# Design review: an antibody Fv against an HTH hxlR-type domain-containing protein

Target sequence: MKNLYNLPCSIAQALNIIGDKWTLLIIRQLMLGYDTYSSIQERLEGIPSNLLSNRLKALEQDGLITAKLYQSHPPRYRYLLTESGRDLSDVFNSIILWGEKNLQKCHKKLTHSDCGHKIELTYYCPKCNKTINREDIVVTDSKHD

Starting Fv, with heavy (HC) and light (LC) chains each numbered sequentially: VH: QVQLQESGPGLVKPSETLSLTCTVSGFSVSSYDLHWVRQAPGKGLEWLGVIFYFGHTEYNTPFTSRLTISVDTSKNQFSLKLSSVTAADTAVYYCARRDDSGFDHWGQGTLVTVSS VL: EIVLTQSPDFQSVTPKEKVTITCRASQSVDDYLHWYQQKPDQSPKLLIKHASTLQSGIPSRFSGSGSGTDFTLTINSLEAEDAATYYCQQDLGTPQTFGQGTKLEIK

Here is the predicted structure of the unmutated complex.
């Protein structure tokens, strides 16, 4: 993936990694336990072989997965999510909640495993110890990193 | 100093197996997808197949029953075997490396002639 | 199979002229389209990768453009050493395929 965004904002940099048609779908298969090239390809009907190979290499280079050799002749790998890769679970959950609300043909929903009720996205400030409104959130620049 | 070099017999009899080895240096065969491409005299380039760094192979449709691509990581080599050859298999055979950006390095090619 | 059709098959060209070679894919290859130069008795040489990115060491008179199905290789000021056969290649689909080639000769 070349020449996507050369912008400093966090969203643009994230989209350089996950903003194509296939990358999030590949990560989703890993979250579901499909961790070999062949199993991912079978799950993602129509994904081109070179595209899948390129995306797995890029995900490893970007630190979202690691490759573990499980057979040496020929070499074969399992792909494991890193902590950074697993952190995308909250992005997936937000996409599901948005799609449930705004798309007519979405049948997935997020529910609490204990009671089966639908869950909501809320914003919590730990210093104030309370839920805050979306309107009370601002994006500030960081001078430290 | 990435280099690929084809080696093998230049003459093969009809119905026998064409066998070539590509010896690489400057990179590991386990880090790149590795390809074979051929060119019949006076003709264009024909992709034969690939072995991906993770061991999966894919072959061009006319060759699926006759072609085997394999890798030897201990020797840093990969190979081609094409069975049941005919005069139509006479060509220059190239090994090539692919990263995510096409074939950035090629061997010099080796002519294989299929003749009695 | 994705068929790549180049145009023209052959062109005789005067030095310093602009040369344009086209490659049309039978279905979208996104930007998985690469250009190669091959001189007689030599291996192909990668010129342009991913439709428009100039390979390191290739003179800036070469450029590529296009995406999806229609691609163009341009030589802005032809030099005598550019006499060669040029191939486009796609590596999105399996099997990977090459165009039939475009031979450039110097008048």
């Amino acid at each position: 993936m070349k020449n996507l965004y050369n912008l400093p904002c966090s969203i643009a940099q994230a989209l350089n990694i996950i903003g194509d048609k296939w990358t999030l779908l590949i990560i989703r298969q890993l979250m579901l336990g499909y961790d070999t090239y062949s199993s991912i390809q079978e799950r993602l009907e129509g994904i081109p072989s070179n595209l899948l190979s390129n995306r797995l290499k890029a995900l490893e280079q970007d630190g979202l997965i690691t490759a573990k050799l499980y057979q040496s002749h020929p070499p074969r790998y399992r792909y494991l999510l890193t902590e950074s890769g697993r952190d995308l679970s909250d992005v997936f959950n937000s996409i599901i909640l948005w799609g449930e609300k705004n798309l007519q043909k979405c049948h997935k929903k997020l529910t609490h495993s204990d009671c089966g009720h639908k869950i909501e996205l809320t914003y919590y400030c730990p210093k104030c110890n309370k839920t805050i409104n979306r309107e009370d959130i601002v994006v500030t620049d960081s001078k430290h990193d | 100093q990435v280099q690929l070099q084809e080696s093998g017999p230049g003459l093969v009899k009809p119905s026998e197996t064409l066998s070539l080895t590509c010896t690489v240096s400057g990179f590991s065969v386990s880090s790149y997808d590795l390809h074979w491409v051929r060119q019949a005299p006076g003709k264009g380039l024909e992709w034969l197949g690939v072995i991906f760094y993770f061991g999966h192979t894919e072959y061009n449709t006319p060759f699926t029953s006759r072609l085997t691509i394999s890798v030897d990581t201990s020797k840093n080599q990969f190979s081609l075997k094409l069975s049941s050859v005919t005069a139509a298999d006479t060509a220059v055979y190239y090994c090539a490396r692919r990263d995510d950006s096409g074939f950035d390095h090629w061997g010099q090619g080796t002519l294989v002639t299929v003749s009695s | 199979e994705i068929v790549l059709t180049q145009s023209p098959d052959f062109q005789s060209v005067t030095p310093k002229e602009k040369v344009t070679i086209t490659c049309r894919a039978s279905q979208s290859v996104d930007d998985y389209l690469h250009w190669y130069q091959q001189k007689p008795d030599q291996s192909p040489k990668l010129l342009i990768k991913h439709a428009s990115t100039l390979q390191s060491g290739i003179p800036s008179r070469f450029s590529g453009s296009g995406s999806g199905t229609d691609f163009t290789l341009t030589i802005n000021s032809l030099e005598a050493e550019d006499a060669a056969t040029y191939y486009c290649q796609q590596d999105l689909g399996t099997p990977q395929t090459f165009g039939q080639g475009t031979k450039l000769e110097i008048k």

All structures and binding changes here are computational predictions rather than experimental observations.

## Trial 1: LC D31N

LC D31, in CDR-L1, has no consistent contact with the target. Replacing it with asparagine leaves predicted binding about the same, so the starting design remains the current lead. The amide only grazes target K2 and N3, while HC D100 and LC Y32 lose contacts with target N54. The charge here seems to matter little.

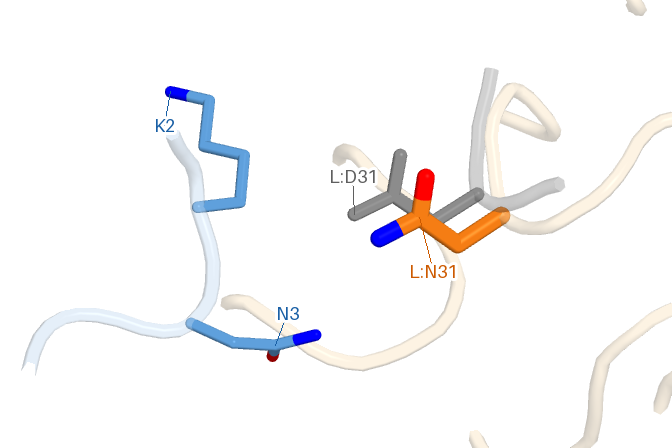
LC D31N near target K2 and N3, with the old side chain gray, the new one orange and target residues blue. The close-ups each come from a single predicted structure, whose polar contacts are dashed; some don't hold up in repeat predictions, and the text doesn't count them.

## Trial 2: HC F54D

Aspartate replaces HC F54, a CDR-H2 ring lying against target Y37, S53 and Y77. The modelled interface deteriorates sharply, and F54 stays. The variant has no reliable pose, but a small, charged group is probably a poor substitute for a ring packed against tyrosines.

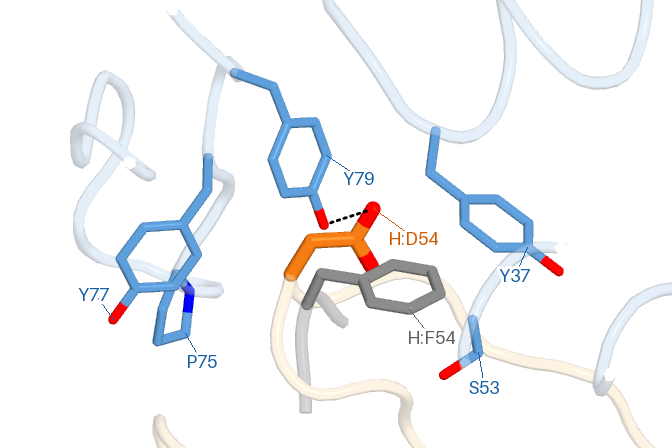
HC F54D with target Y37, S53, P75, Y77 and Y79.

## Trial 3: HC S31T and HC S101D

HC S31 in CDR-H1 just brushes target K57, and HC S101 in CDR-H3 has no stable partner. Together, the replacements are expected to neither help nor hurt, and neither is kept. HC T31 still brushes K57, and HC D101 forms a salt bridge with target K2. Meanwhile, LC Y32 loses its hydrogen bond to target N54, and LC L92 its packing against target L51, which may cancel any gain.

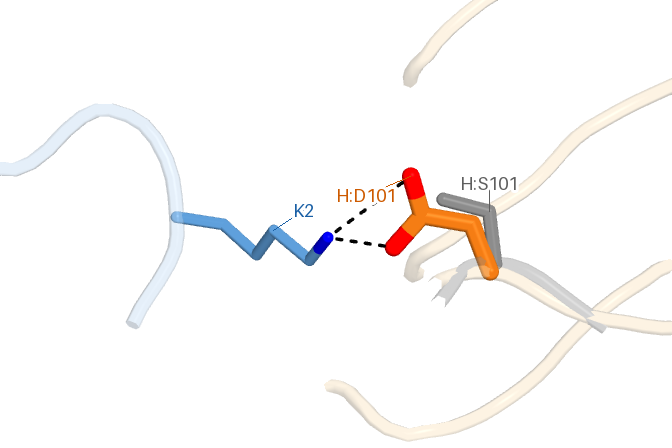
HC S101D beside target K2.

## Trial 4: HC D100E and LC T94N

This trial lengthens HC D100 in CDR-H3, which rests against target N54, and puts an amide in place of LC T94 in CDR-L3, which skims target S49. The pair is predicted to boost binding, and both enter the current lead.

HC E100 makes a backbone hydrogen bond with target N54, and LC N94 hydrogen-bonds to target N50. Framework residue HC T73 settles against target P75, although the same LC Y32 and L92 contacts disappear as in trial 3. Better hydrogen bonding to these helical asparagines plausibly explains the gain, but neither replacement can be credited alone.

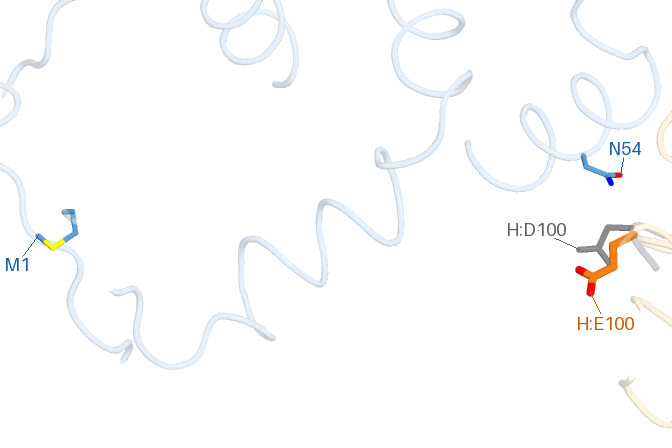
HC D100E with target M1 and N54.

## Trial 5: HC F52T

HC F52 in CDR-H2 covers target S49, N50 and S53. With threonine there, the modelled interaction gets much weaker, and the current lead stands. No dependable pose emerges; a short, branched side chain probably cannot span this stretch of helix as the ring does.

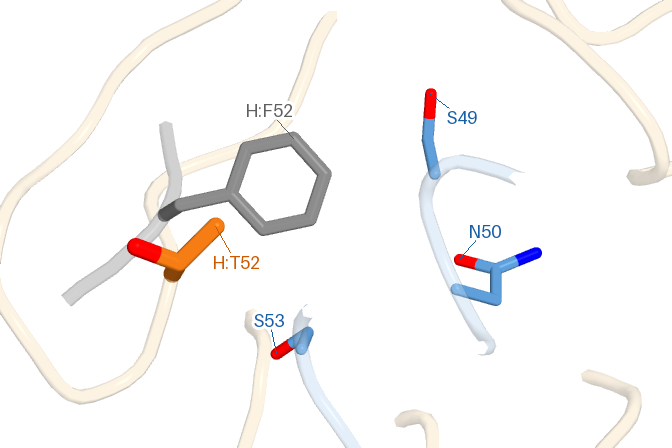
HC F52T with target S49, N50 and S53.

## Trial 6: HC E58H

Histidine replaces HC E58, a CDR-H2 residue hydrogen-bonded to target S49. The variant ranks far lower and is dropped. Its contacts are uncertain, but losing the carboxylate's charge or hydrogen-bonding geometry may be responsible.

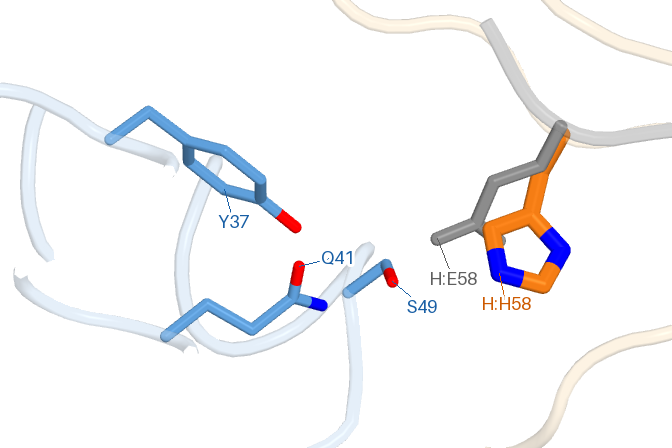
HC E58H, laid onto the earlier design's pose, with target Y37, Q41 and S49.

## Trial 7: HC S30Y and HC F52H

HC S30 in CDR-H1, lightly touching target Y77, becomes tyrosine, while HC F52, over target S49, N50 and S53, becomes histidine. The combination is expected to hurt binding badly and is not kept. The complex cannot be placed with confidence. A smaller, more polar ring may fail to reproduce the packing of F52, though the bulky tyrosine could also contribute.

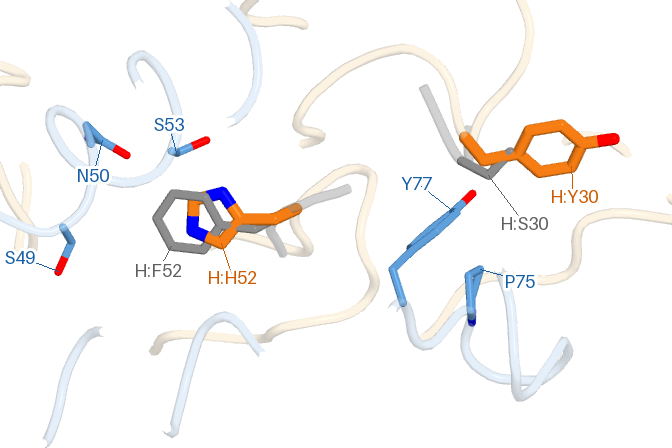
HC F52H and HC S30Y with target S49, N50, S53, P75 and Y77.

## Trial 8: HC S30V and HC F52L

The same positions now take aliphatic side chains: valine for HC S30 beside target Y77, and leucine for HC F52 on the target helix. This is predicted to diminish binding greatly, leaving the current lead unchanged. Again there is no trustworthy pose. Taken with trials 5 and 7, this suggests that HC 52 needs a broad, flat, nonpolar face, although the effect of valine is not separated out.

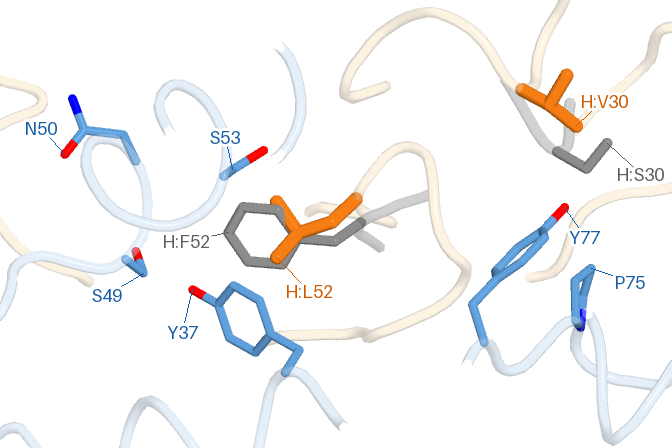
HC F52L and HC S30V with target Y37, S49, N50, S53, P75 and Y77.

## Trial 9: LC D91R

LC D91 in CDR-L3 has a backbone hydrogen bond with target N50. When it becomes arginine, the modelled interface deteriorates severely, so aspartate stays. No new contacts can be assigned reliably. Even a backbone bond depends on loop shape, which a longer, oppositely charged side chain may disturb.

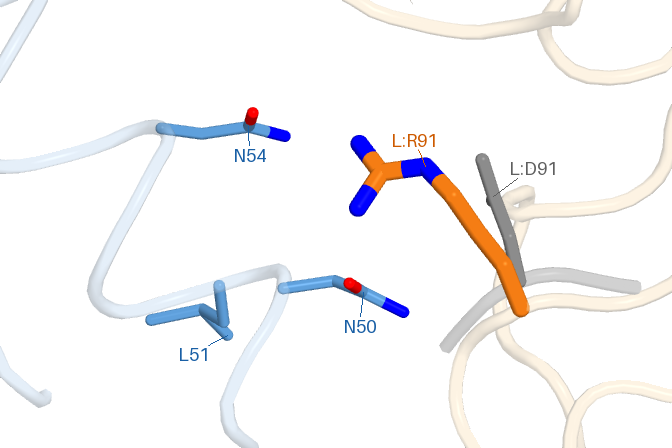
LC D91R, laid onto the earlier design's pose, with target N50, L51 and N54.

## Trial 10: HC S30T and HC S101G

Threonine replaces HC S30, at the edge of target Y77, and glycine replaces HC S101, which has no lasting target contact. The modelled interaction gets stronger, and this design becomes the current lead. HC T30 still only grazes Y77 and HC G101 gains no partner, so the contacts do not explain the result. Either replacement might favor a more suitable loop conformation.

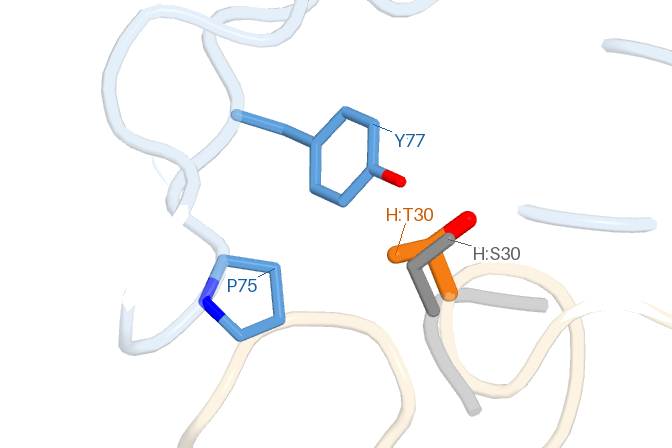
HC S30T with target P75 and Y77.

## Trial 11: HC D33F

Phenylalanine replaces HC D33 in CDR-H1, which hydrogen-bonds to target S53 in the current lead. The design ranks much lower and is set aside. Its pose is unresolved, but the ring cannot make that side-chain hydrogen bond and probably crowds a polar site.

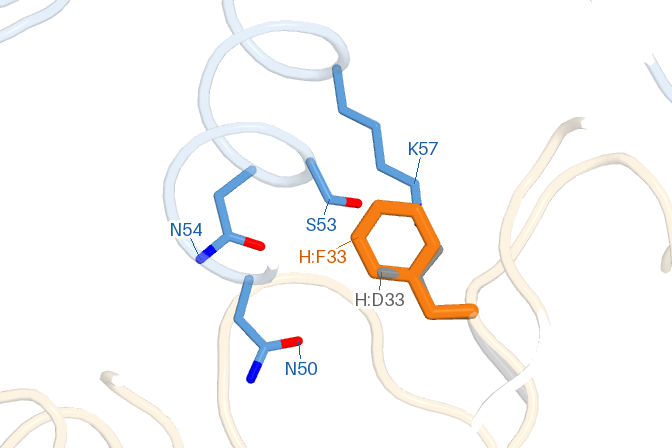
HC D33F, laid onto the earlier design's pose, with target N50, S53, N54 and K57.

## Trial 12: HC Y53L and HC D99Q

HC Y53 in CDR-H2 lies against target K57 and Y77 and hydrogen-bonds to target Y79, while HC D99 in CDR-H3 has only glancing contact with target N54 and K57. Replacing both is predicted to diminish binding steeply, and neither change is carried forward. No credible pose is available. Losing the tyrosine's ring and hydroxyl is a likely cause, but removing the charge at HC 99 may matter too.

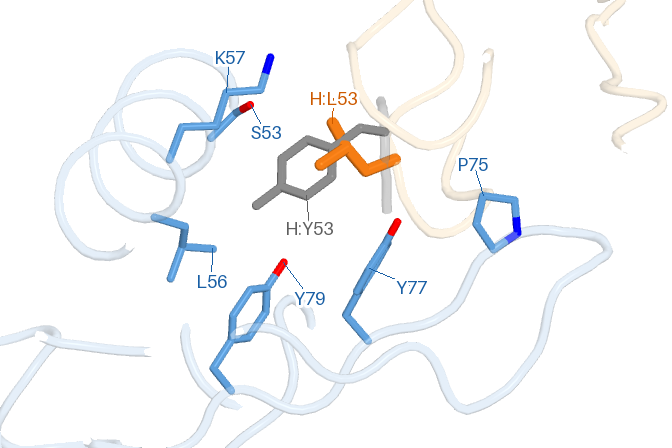
HC Y53L, laid onto the earlier design's pose, with target S53, L56, K57, P75, Y77 and Y79.

## Trial 13: LC Q96V

LC Q96 in CDR-L3, in marginal contact with target N50, becomes valine. The replacement is expected to help binding and joins the current lead. Valine touches N50 just as lightly, so direct contacts offer no explanation. A compact, nonpolar side chain may support the neighboring loops better.

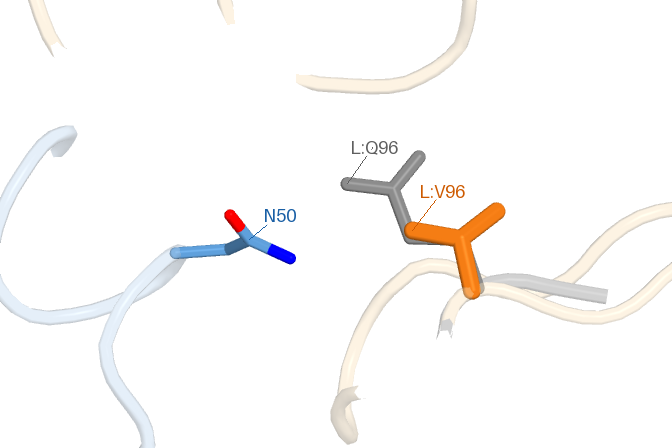
LC Q96V beside target N50.

## Trial 14: HC E58Q

HC E58, the hydrogen-bond partner of target S49, becomes its neutral counterpart, glutamine. The modelled interaction gets far weaker, and glutamate is retained. HC Q58 still hydrogen-bonds to S49. Elsewhere, LC Y32 gains a hydrogen bond to target R55, and HC Y53 loses its packing against target Y77. Since histidine also fares poorly here, the negative charge may matter beyond the hydrogen bond itself, although E58 shows no salt bridge to the target.

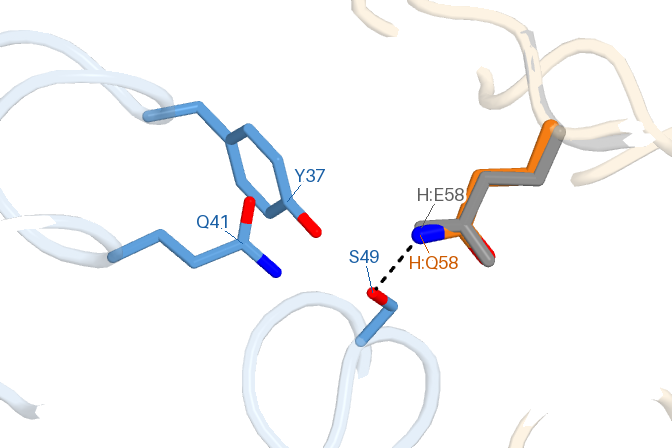
HC E58Q with target Y37, Q41 and S49.

## The final design and what the target wants

The best design is that of trial 13, carrying HC S30T, D100E and S101G with LC T94N and Q96V. It ranks far higher than the starting design, and its interface is predicted with moderate confidence.

Final Fv: VH: QVQLQESGPGLVKPSETLSLTCTVSGFSVTSYDLHWVRQAPGKGLEWLGVIFYFGHTEYNTPFTSRLTISVDTSKNQFSLKLSSVTAADTAVYYCARRDEGGFDHWGQGTLVTVSS VL: EIVLTQSPDFQSVTPKEKVTITCRASQSVDDYLHWYQQKPDQSPKLLIKHASTLQSGIPSRFSGSGSGTDFTLTINSLEAEDAATYYCQQDLGNPVTFGQGTKLEIK

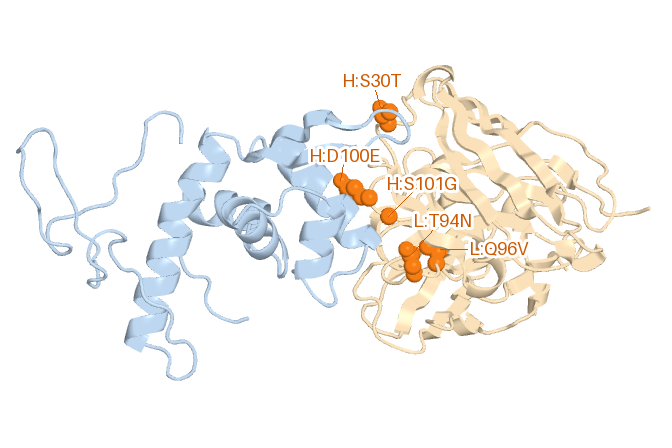
The whole final complex, with the target pale blue, the binder pale orange and side chains that differ from the start as orange spheres.

The predictions favor an aromatic CDR-H2: HC F52 over target S49, N50 and S53, HC Y53 against target K57, Y77 and Y79, and HC F54 against target Y37, S53 and Y77. Beside them, HC G55 shares a backbone hydrogen bond with target P75 and HC H56 engages target Y37, S38 and R76, though neither position is varied.

Around this core, they favor polar partners for the target helix: acidic HC D33 and E58 for target S53 and S49 respectively, LC D91 for target N50, LC N94 for target S49 and N50, and HC E100 and the untested HC R98 for target N54. At the margins, compact residues do well, namely valine at LC 96 and the pairing of HC T30 with G101.

The predictions argue against shrinking the CDR-H2 aromatics, neutralizing HC E58, or placing a bulky ring at HC 33 or a long, positive side chain at LC 91. They also caution against judging a design by a single contact, since an added salt bridge can come with no gain and a preserved hydrogen bond with a large loss.